Designing a minibinder against a HicB antitoxin

A tyrosine on one of the target's strands stands out at this site, with several parts of the starting binder gathered around it. The target is a bacterial HicB family antitoxin from a type II toxin-antitoxin system, and the binder is a helical miniprotein of 63 residues.

Target sequence: MSSLHLTADLGFKNEKYHVGLSLVEFEEDNVTIIYSPALDLSGYGYTQSEAKQSFWEALHEFFRYTNNKKTLDKVLKELGWDIKGSKKKPKFNPPKDSDLVSINPLYNEIVNNKSYKVSREDVEFAY

Starting binder: NRFSREELFEILREELAKVPPPPRRNFERFFSRFDLNDPGSFEDILRLLRFFKRMSERFFRRR

Modelled complex:
């Protein structure tokens, strides 16, 4: 199993969090695309391995940037995530797949119009 | 600075145009989360540009 784990050891002040996310794999014009509906992020390549590496790099940049700008919670809320708990111990709840199909045009297009595969990935990030 | 933030955004946009439409729309949304007026955005744009150029070189070299 090629599990994509983003481990961000951001020093002593950050706590690590885990979320399970669905990834959708499909092809378009001979390009393999791996897409996370919950994060609205894609990787692409000519092979599955290339697309996964590309996705991992995009995921890394997403968390690095949003943590550096302290906007991760704002961006996740805009993507439909529910963030509960205290500021010291937040609980990150991704949107349900059914909610994403209705509010995410790309995901809706994939589900309705493309041949695709779904996988489940454990994503670890620091916050 | 050799490039302005706007010039770097133009280069990034050119690299994004090489990406297939579904992931291109996703990257455009991701990119829109960057604040051009933030003094630190220049380095983040450079990192994104390097990221897209790595993907582009990987992608086009295989063709």
């Amino acid at each position: 199993m090629s599990s994509l784990h983003l481990t961000a050891d951001l020093g002593f002040k950050n706590e690590k969090y885990h979320v399970g996310l669905s990834l959708v794999e499909f092809e378009e014009d001979n390009v393999t695309i791996i897409y996370s509906p919950a994060l609205d992020l894609s990787g692409y390549g000519y092979t599955q391995s290339e697309a996964k590496q590309s996705f991992w790099e995009a995921l890394h940049e997403f968390f690095r940037y949003t943590n550096n700008k302290k906007t991760l919670d704002k961006v996740l809320k805009e993507l439909g995530w529910d963030i509960k708990g205290s500021k010291k111990k937040p609980k990150f709840n991704p949107p349900k797949d059914s909610d994403l199909v209705s509010i995410n045009p790309l995901y809706n297009e994939i589900v309705n119009n493309k041949s695709y595969k779904v996988s489940r990935e454990d994503v670890e990030f620091a916050y | 600075n050799r490039f302005s933030r706007e010039e770097l955004f133009e280069i990034l946009r050119e690299e994004l145009a090489k990406v297939p439409p579904p992931p291109r729309r996703n990257f455009e949304r991701f990119f829109s989360r960057f604040d051009l007026n933030d003094p630190g955005s220049f380095e983040d744009i450079l990192r994104l540009l390097r990221f897209f150029k790595r993907m582009s070189e990987r992608f086009f070299r295989r063709r």

That tyrosine is the target's Tyr44, and the site extends from its sheet onto neighbouring helices. Every structure and every effect on binding here is a computed estimate, and none has been measured. All swaps are in the binder, and each mutant is built on and compared with the current lead, the best design up to that point.

1. Is the mutant with Asn26→Phe and Arg47→Gln predicted to be the better binder? Yes, it is predicted better and becomes the current lead. In the binder's second helix, Asn26 hydrogen-bonds to the target's Asp40 and Ser42. Phenylalanine gives up those bonds but reaches a greasy patch formed by the target's own Phe26, Tyr35, Leu106 and Ile110. In the third helix, Gln47 drops arginine's salt bridge to target Glu61 but no longer holds a positive charge beside target Arg64. Either change could account for the gain, and both carry forward.

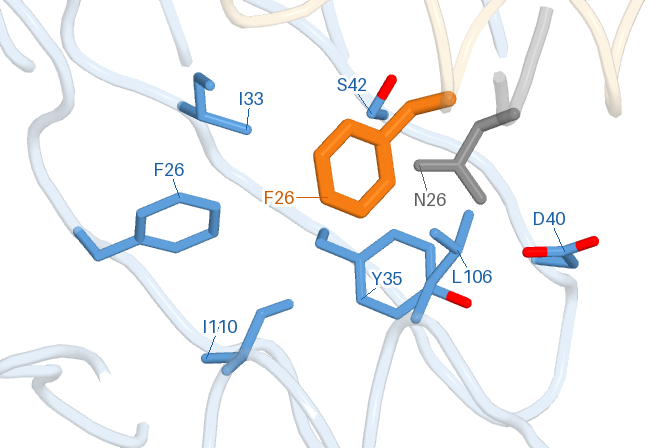
Asn26→Phe near the target's Phe26, Tyr35, Leu106 and Ile110, with the old side chain gray, the new one orange and target residues blue. In every panel, a dashed line is a polar contact in that particular model; the text counts only contacts that most of the models share.

2. Would the binder bind better or worse after Arg25→Asp and Arg29→Asn? Far worse, the prediction says. In the current lead these second-helix arginines meet acidic target residues: Arg25 pairs with Glu28 and Glu109, and Arg29 with Asp40. The mutant cannot be placed reliably on the target, so its contacts are unknown. Removing both positive charges while adding a negative one plausibly suits this acidic surface poorly.

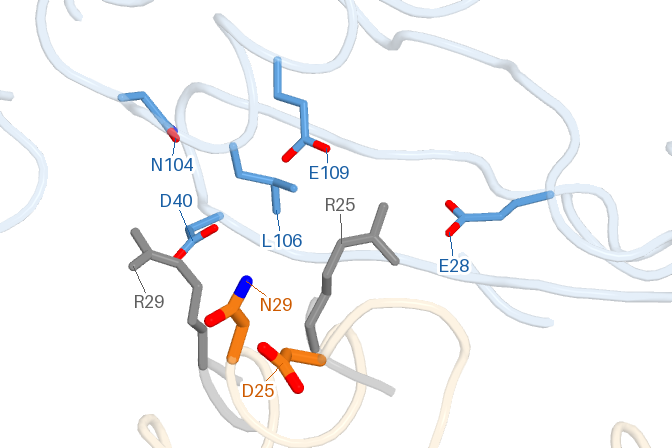
Arg25→Asp and Arg29→Asn, with the target's Glu28, Asp40 and Glu109.

3. For binding to the target, is the mutant with Pro23→Leu and Ser56→Glu an upgrade or a downgrade? A large predicted downgrade. Leu23 touches the same target residues as proline, Val31, Ile33 and Tyr44, but the binder's nearby Val19 and Pro20 lose hold of Tyr44. Ser56 only grazes that tyrosine, and glutamate finds no lasting partner. Leucine may be too bulky so close to the sheet, though Glu56 could share the blame.

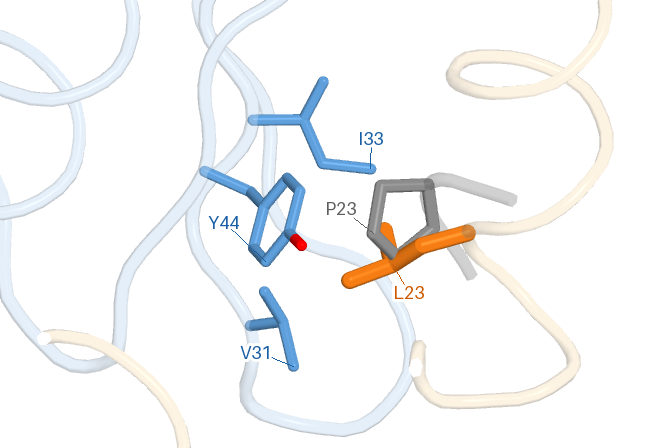
Pro23→Leu beside the target's Val31, Ile33 and Tyr44.

4. Is the Leu48→Met mutant predicted to bind better? No, it is predicted worse. Leu48, in the third helix, rests against the target's Tyr65, while methionine makes no consistent contact. The binder's Asp44 also loses hydrogen bonds to target Arg64 and Asn68. The branched leucine probably seats this stretch more firmly than a flexible methionine can.

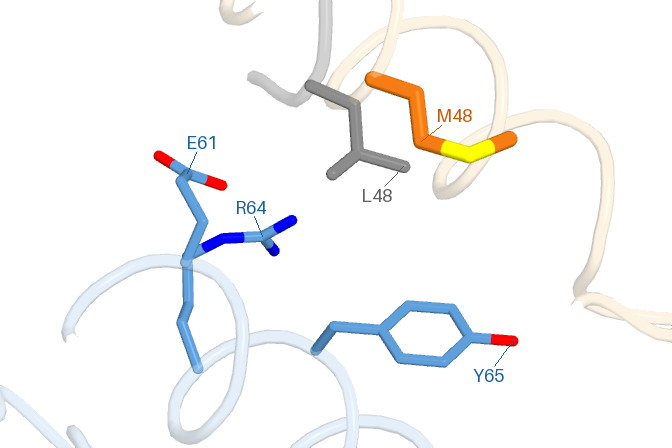
Leu48→Met near the target's Glu61, Arg64 and Tyr65.

5. Would binding be better or worse after Ser41→Asp and Arg62→Asn? Worse, according to the prediction. At loop position 41, a hydrogen bond to the target's Lys69 becomes a salt bridge. Near the binder's end, Asn62 still touches target Tyr46 but loses arginine's salt bridge and all contact with target Glu50. The new charge pair may not repay that loss, although the two swaps cannot be judged separately.

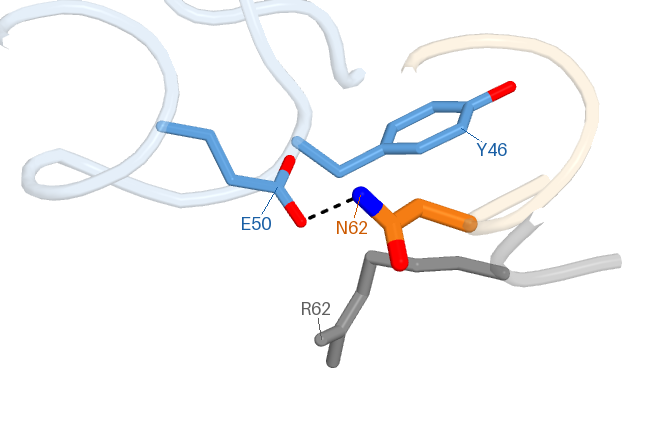
Arg62→Asn beside the target's Tyr46 and Glu50.

6. Is the mutant with Phe30→Asn and Met55→Leu an upgrade or a downgrade? A steep downgrade in predicted binding. Phe30, in the second helix, lies against the target's Leu41, Ala58 and Phe62, a nonpolar spot between strand and helix. Asparagine keeps only Leu41 of these and hydrogen-bonds to target Ser42. Meanwhile Leu55 just brushes the target's Tyr44, which methionine lies against. Both swaps thin the hydrophobic contact, a likely reason for the drop.

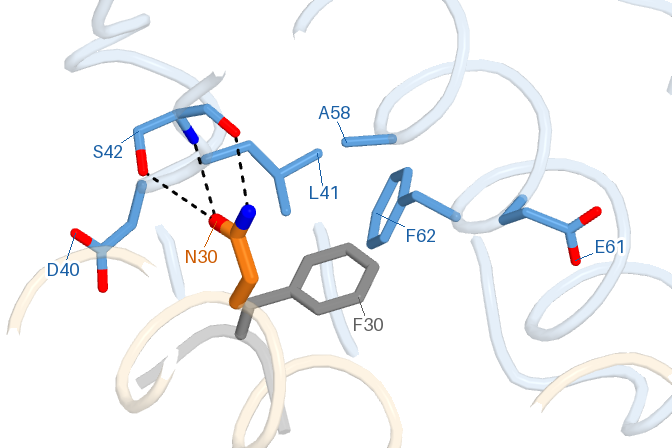
Phe30→Asn among the target's Leu41, Ser42, Ala58 and Phe62.

7. Is Phe30→Ser on its own predicted to make a better binder? No, predicted worse. Serine hydrogen-bonds to the target backbone at Asp40 and Ser42 and still touches Leu41, but it falls short of Ala58 and Phe62. With no other swap involved, this suggests that new hydrogen bonds are a poor exchange for the ring's nonpolar bulk.

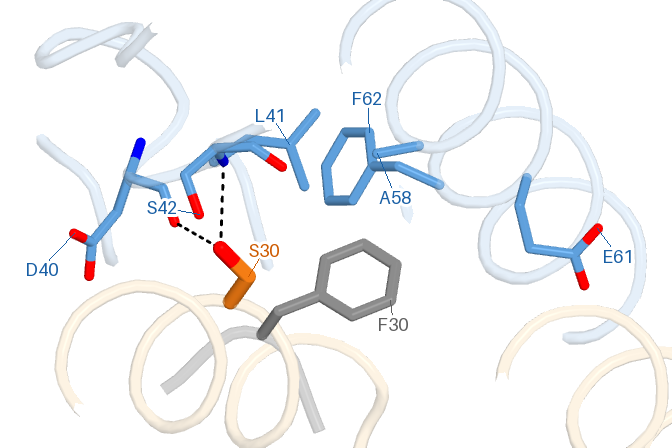
Phe30→Ser with the target's Asp40, Leu41, Ser42, Ala58 and Phe62.

8. Would the binder fare better or worse after Phe26→Leu and Asp44→Ser? Much worse, as modelled. The binder's Phe26 spans the target patch around Tyr35, Leu106 and Ile110. Its Asp44, early in the third helix, forms a salt bridge with target Arg64 and a hydrogen bond with Asn68. The mutant has no dependable modelled position, so new contacts cannot be read. Shrinking both side chains may loosen two separate footholds at once.

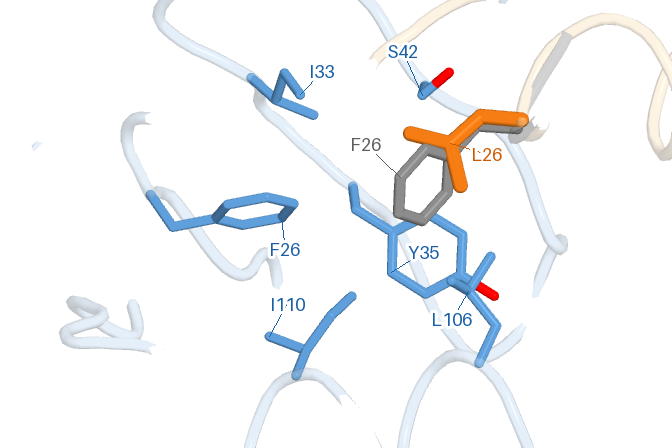
Phe26→Leu against the target's Phe26, Tyr35, Leu106 and Ile110.

9. For binding, is the Phe51→Trp mutant an upgrade or a downgrade? A predicted upgrade, and it takes over as the current lead. Phe51, midway along the third helix, lies across the target's Glu57, Ala58 and Glu61. Tryptophan keeps those contacts and adds a hydrogen bond to Glu57. Its broad ring with an NH donor seems well matched to a surface where a small nonpolar residue is flanked by acids.

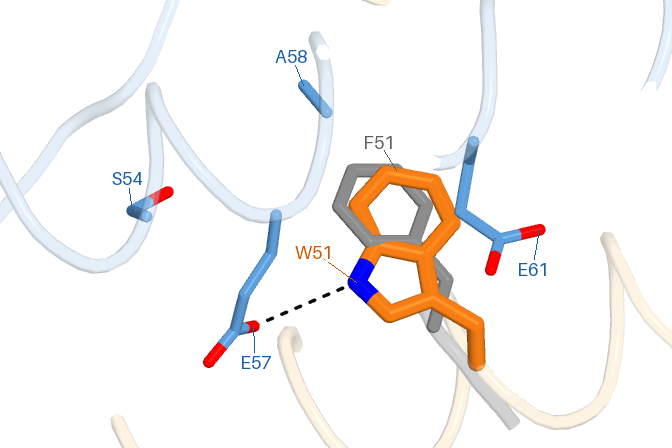
Phe51→Trp over the target's Glu57, Ala58 and Glu61.

10. Is the mutant with Pro23→Ala and Phe59→Leu predicted to be the better binder? Yes, predicted better, so both swaps join the current lead. Ala23 stays against the target's Ile33 and Tyr44 but leaves Val31. Leu59, late in the third helix, keeps target Tyr44 and Glu50 while giving up Gly45 and Tyr46. The binder's Met55 now reaches target Ser54. Smaller side chains may let the helices settle more comfortably around the tyrosine, but neither swap is tested alone.

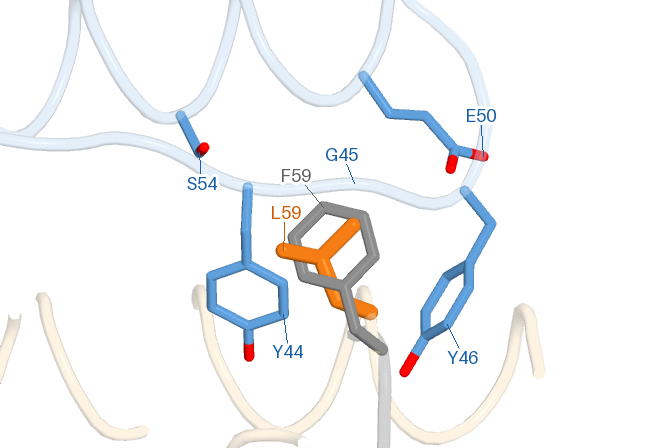
Phe59→Leu near the target's Tyr44, Gly45, Tyr46 and Glu50.

11. Would the binder bind better or worse after Trp51→Phe? The prediction is worse. Phenylalanine still covers the target's Glu57, Ala58 and Glu61, but the hydrogen bond to Glu57 disappears. Farther away, the binder's Phe27 and Phe34 lose touch with target Ser42 and Tyr65 respectively. Reversing the earlier swap thus supports tryptophan a second time.

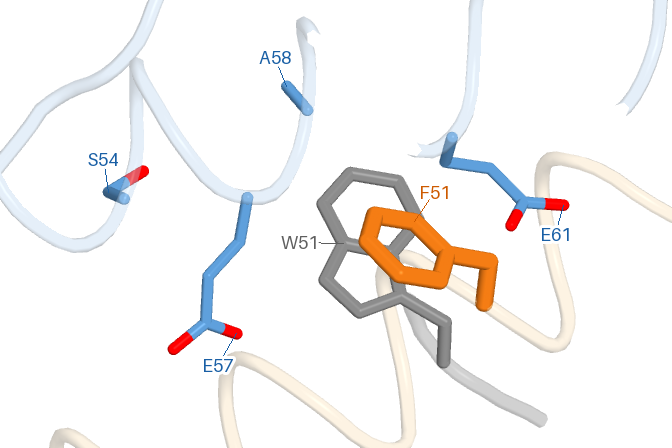
Trp51→Phe over the target's Glu57, Ala58 and Glu61.

12. Is the mutant with Phe30→Arg and Gly40→Glu an upgrade or a downgrade? A downgrade, by prediction. Arg30 touches the target's Leu41, as phenylalanine does in the current lead, but brings a charge to a nonpolar spot. In the binder's loop, Gly40 makes a backbone hydrogen bond to target Lys69, whereas Glu40 only skims Lys69 and Thr71. This pair alone cannot show which swap does the harm.

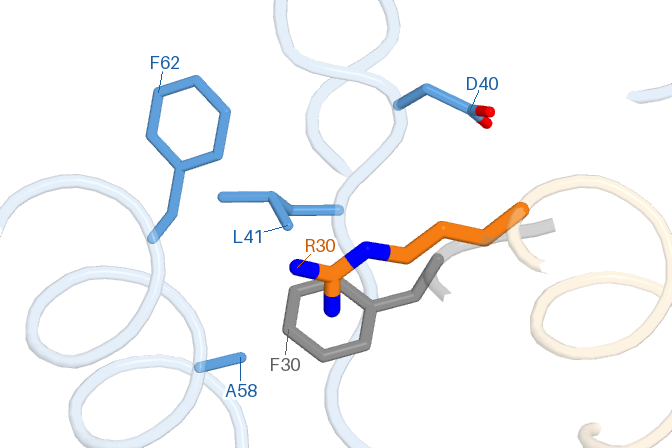
Phe30→Arg near the target's Leu41, Ala58 and Phe62.

13. Is Phe30→Arg alone predicted to improve binding? No, it too is predicted worse. Contact with the target's Leu41 survives, yet the binder's Phe27, Phe34 and Gly40 lose their links to target Ser42, Tyr65 and Lys69 respectively. Arginine is therefore enough to cause a decline. As with serine, the likely reason is a polar group where a hydrophobic ring fits better.

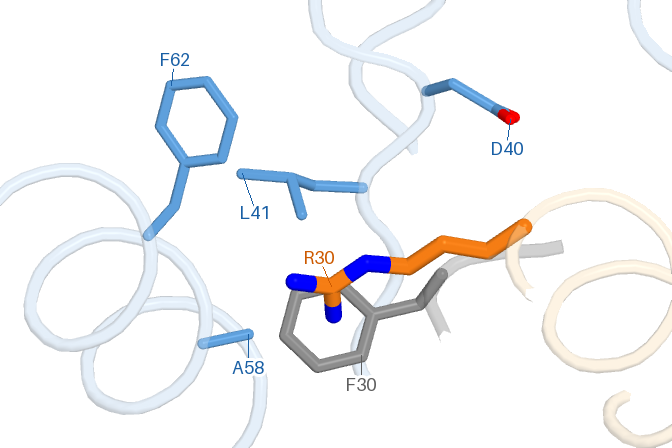
Phe30→Arg with the target's Asp40, Leu41, Ala58 and Phe62.

14. Would binding be better or worse after Gly40→Glu alone? Neither, it is expected to be similar, and the current lead stays. The hydrogen bond to the target's Lys69 persists, as suits a bond that uses the binder's backbone. Glutamate forms no salt bridge with that lysine. The decline in mutant 12 therefore probably comes from Arg30.

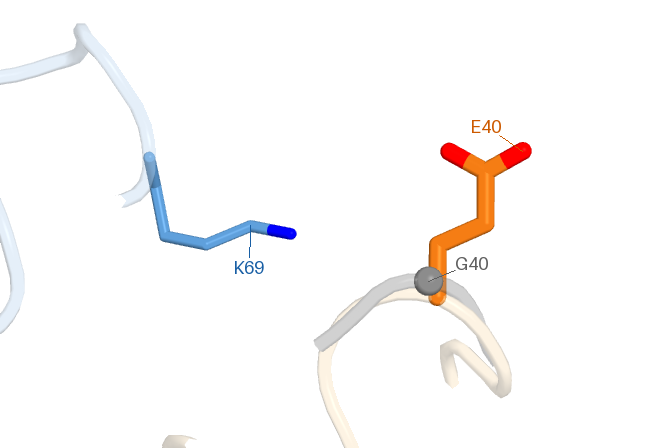
Gly40→Glu beside the target's Lys69.

15. For binding, is the mutant with Phe30→Arg and Asn37→Ser an upgrade or a downgrade? A predicted downgrade. Loop position 37 has no regular contact with the target as either asparagine or serine. Arg30 again touches target Leu41, and the contacts lost in mutant 13 are lost here too. The result most likely reflects the arginine, with serine offering no rescue.

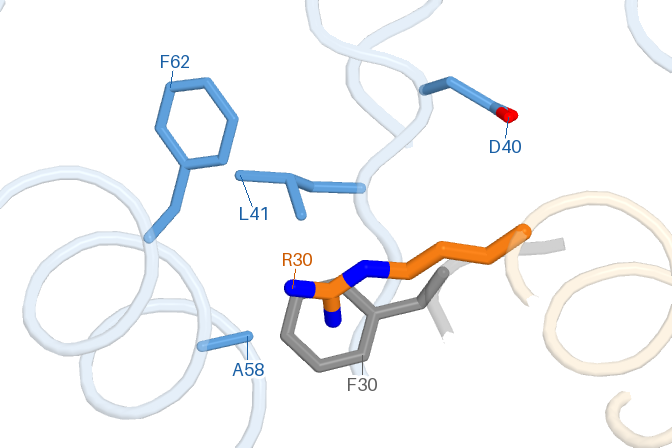
Phe30→Arg beside the target's Leu41 and Phe62.

16. Is the mutant with Arg25→Pro and Gly40→Glu predicted to be the better binder? No, predicted comparable, and neither swap is kept. Pro25 gives up the salt bridge to the target's Glu109 and only brushes Leu106, while Glu40 keeps the backbone bond to target Lys69. Since Glu40 alone changes little, that salt bridge appears dispensable. In mutant 2, the trouble may instead be the acid at position 25 or the loss of Arg29.

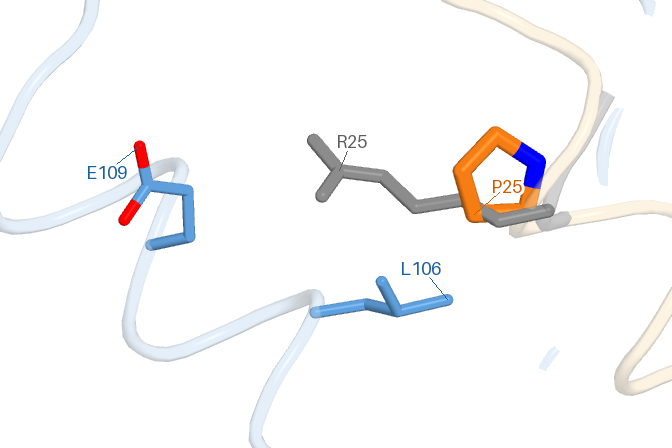
Arg25→Pro near the target's Leu106 and Glu109.

17. Would the binder bind better or worse after Pro20→Glu and Asp44→Asn? Worse, in the model. Glu20, just before the second helix, keeps proline's contacts with the target's Val31 and Tyr44 and adds a hydrogen bond to Tyr46. Asn44 trades the salt bridge with target Arg64 for a hydrogen bond and remains bonded to Asn68. These contacts do not clearly explain the decline, though losing proline's rigidity could matter.

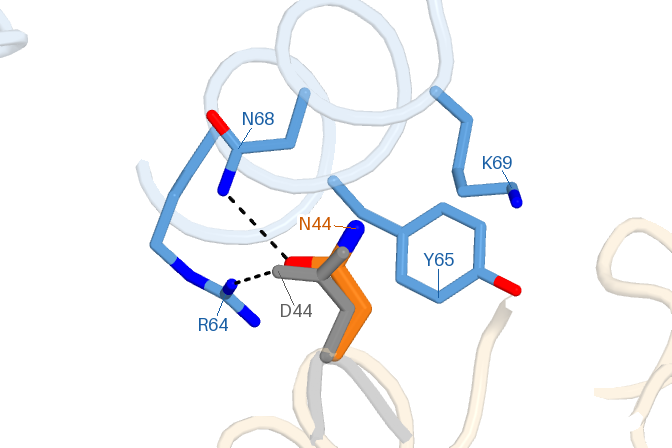
Asp44→Asn among the target's Arg64, Tyr65, Asn68 and Lys69.

18. Is the mutant with Asp44→Asn and Arg62→Ser an upgrade or a downgrade? Neither; it is a predicted sideways move, and the current lead stands. Asn44 again hydrogen-bonds to the target's Arg64 and Asn68. Ser62 replaces the salt bridge to target Glu50 with a hydrogen bond, keeping a link that Asn62 lacks in mutant 5. Neutral partners seem adequate at both positions, which makes Glu20 the likelier cause of the previous decline.

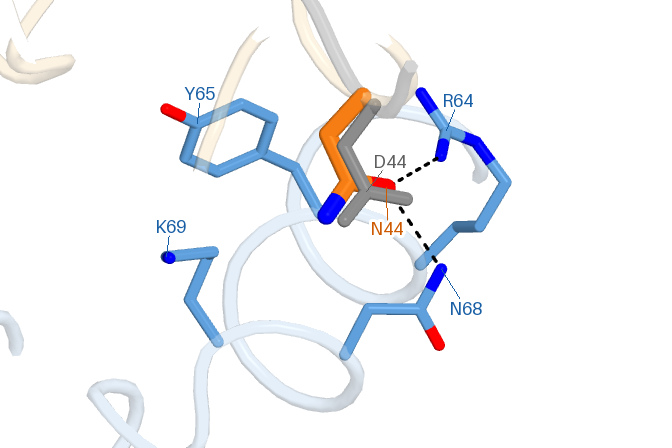
Asp44→Asn with the target's Arg64, Tyr65 and Asn68.

19. Is the mutant with Phe34→Glu and Gln47→Phe predicted to bind better? No, it is predicted far worse. Phe34, in the loop after the second helix, leans on the target's Tyr65, while glutamate makes no lasting contact. Phe47 reaches Tyr65 but loses glutamine's hydrogen bond to target Arg64. A ring arriving from another position apparently cannot make up for these losses, though the share of each swap is unknown.

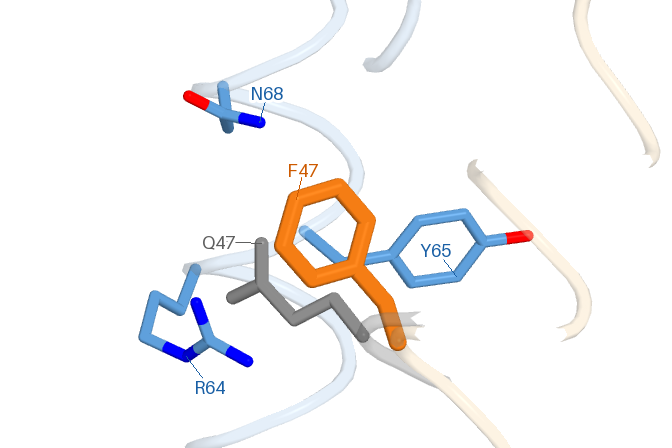
Gln47→Phe near the target's Arg64, Tyr65 and Asn68, with the old binder laid onto the new pose.

The best design overall is mutant 10, which carries Pro23→Ala, Asn26→Phe, Arg47→Gln, Phe51→Trp and Phe59→Leu. It is predicted to bind far better than the starting binder, and its interface is modelled with confidence.

Final binder: NRFSREELFEILREELAKVPPPARRFFERFFSRFDLNDPGSFEDILQLLRWFKRMSERLFRRR

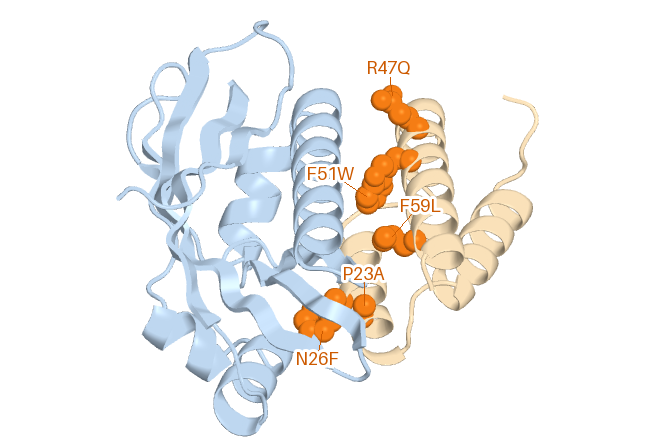
The whole final complex, with the target pale blue, the binder pale orange and the side chains that differ from the start as orange spheres.

What does this target want from a binder? The predictions favor large rings at three binder positions: Phe26 on the target patch around Tyr35, Leu106 and Ile110, Phe30 against target Leu41, and Trp51 bonded to target Glu57. The evidence is firmest for positions 30 and 51, which are tested singly. Around the target's Tyr44 they favor a close nonpolar fit from Pro20, a small Ala23, Met55 and Leu59. Near the target's helix they favor keeping Leu48 and, less certainly, Phe34.

At the polar edges, the predictions favor hydrogen-bonding side chains at binder positions 44 and 47 for target Arg64, and at 62 for target Glu50, with charge apparently optional. Arg29, facing target Asp40, is safest kept, while position 40 accepts glutamate and position 25 proline. They disfavor polar or charged residues at 30 and methionine at 48. On the weaker evidence of paired swaps, they also disfavor bulk at 23 and acids at 20, 25 or 34.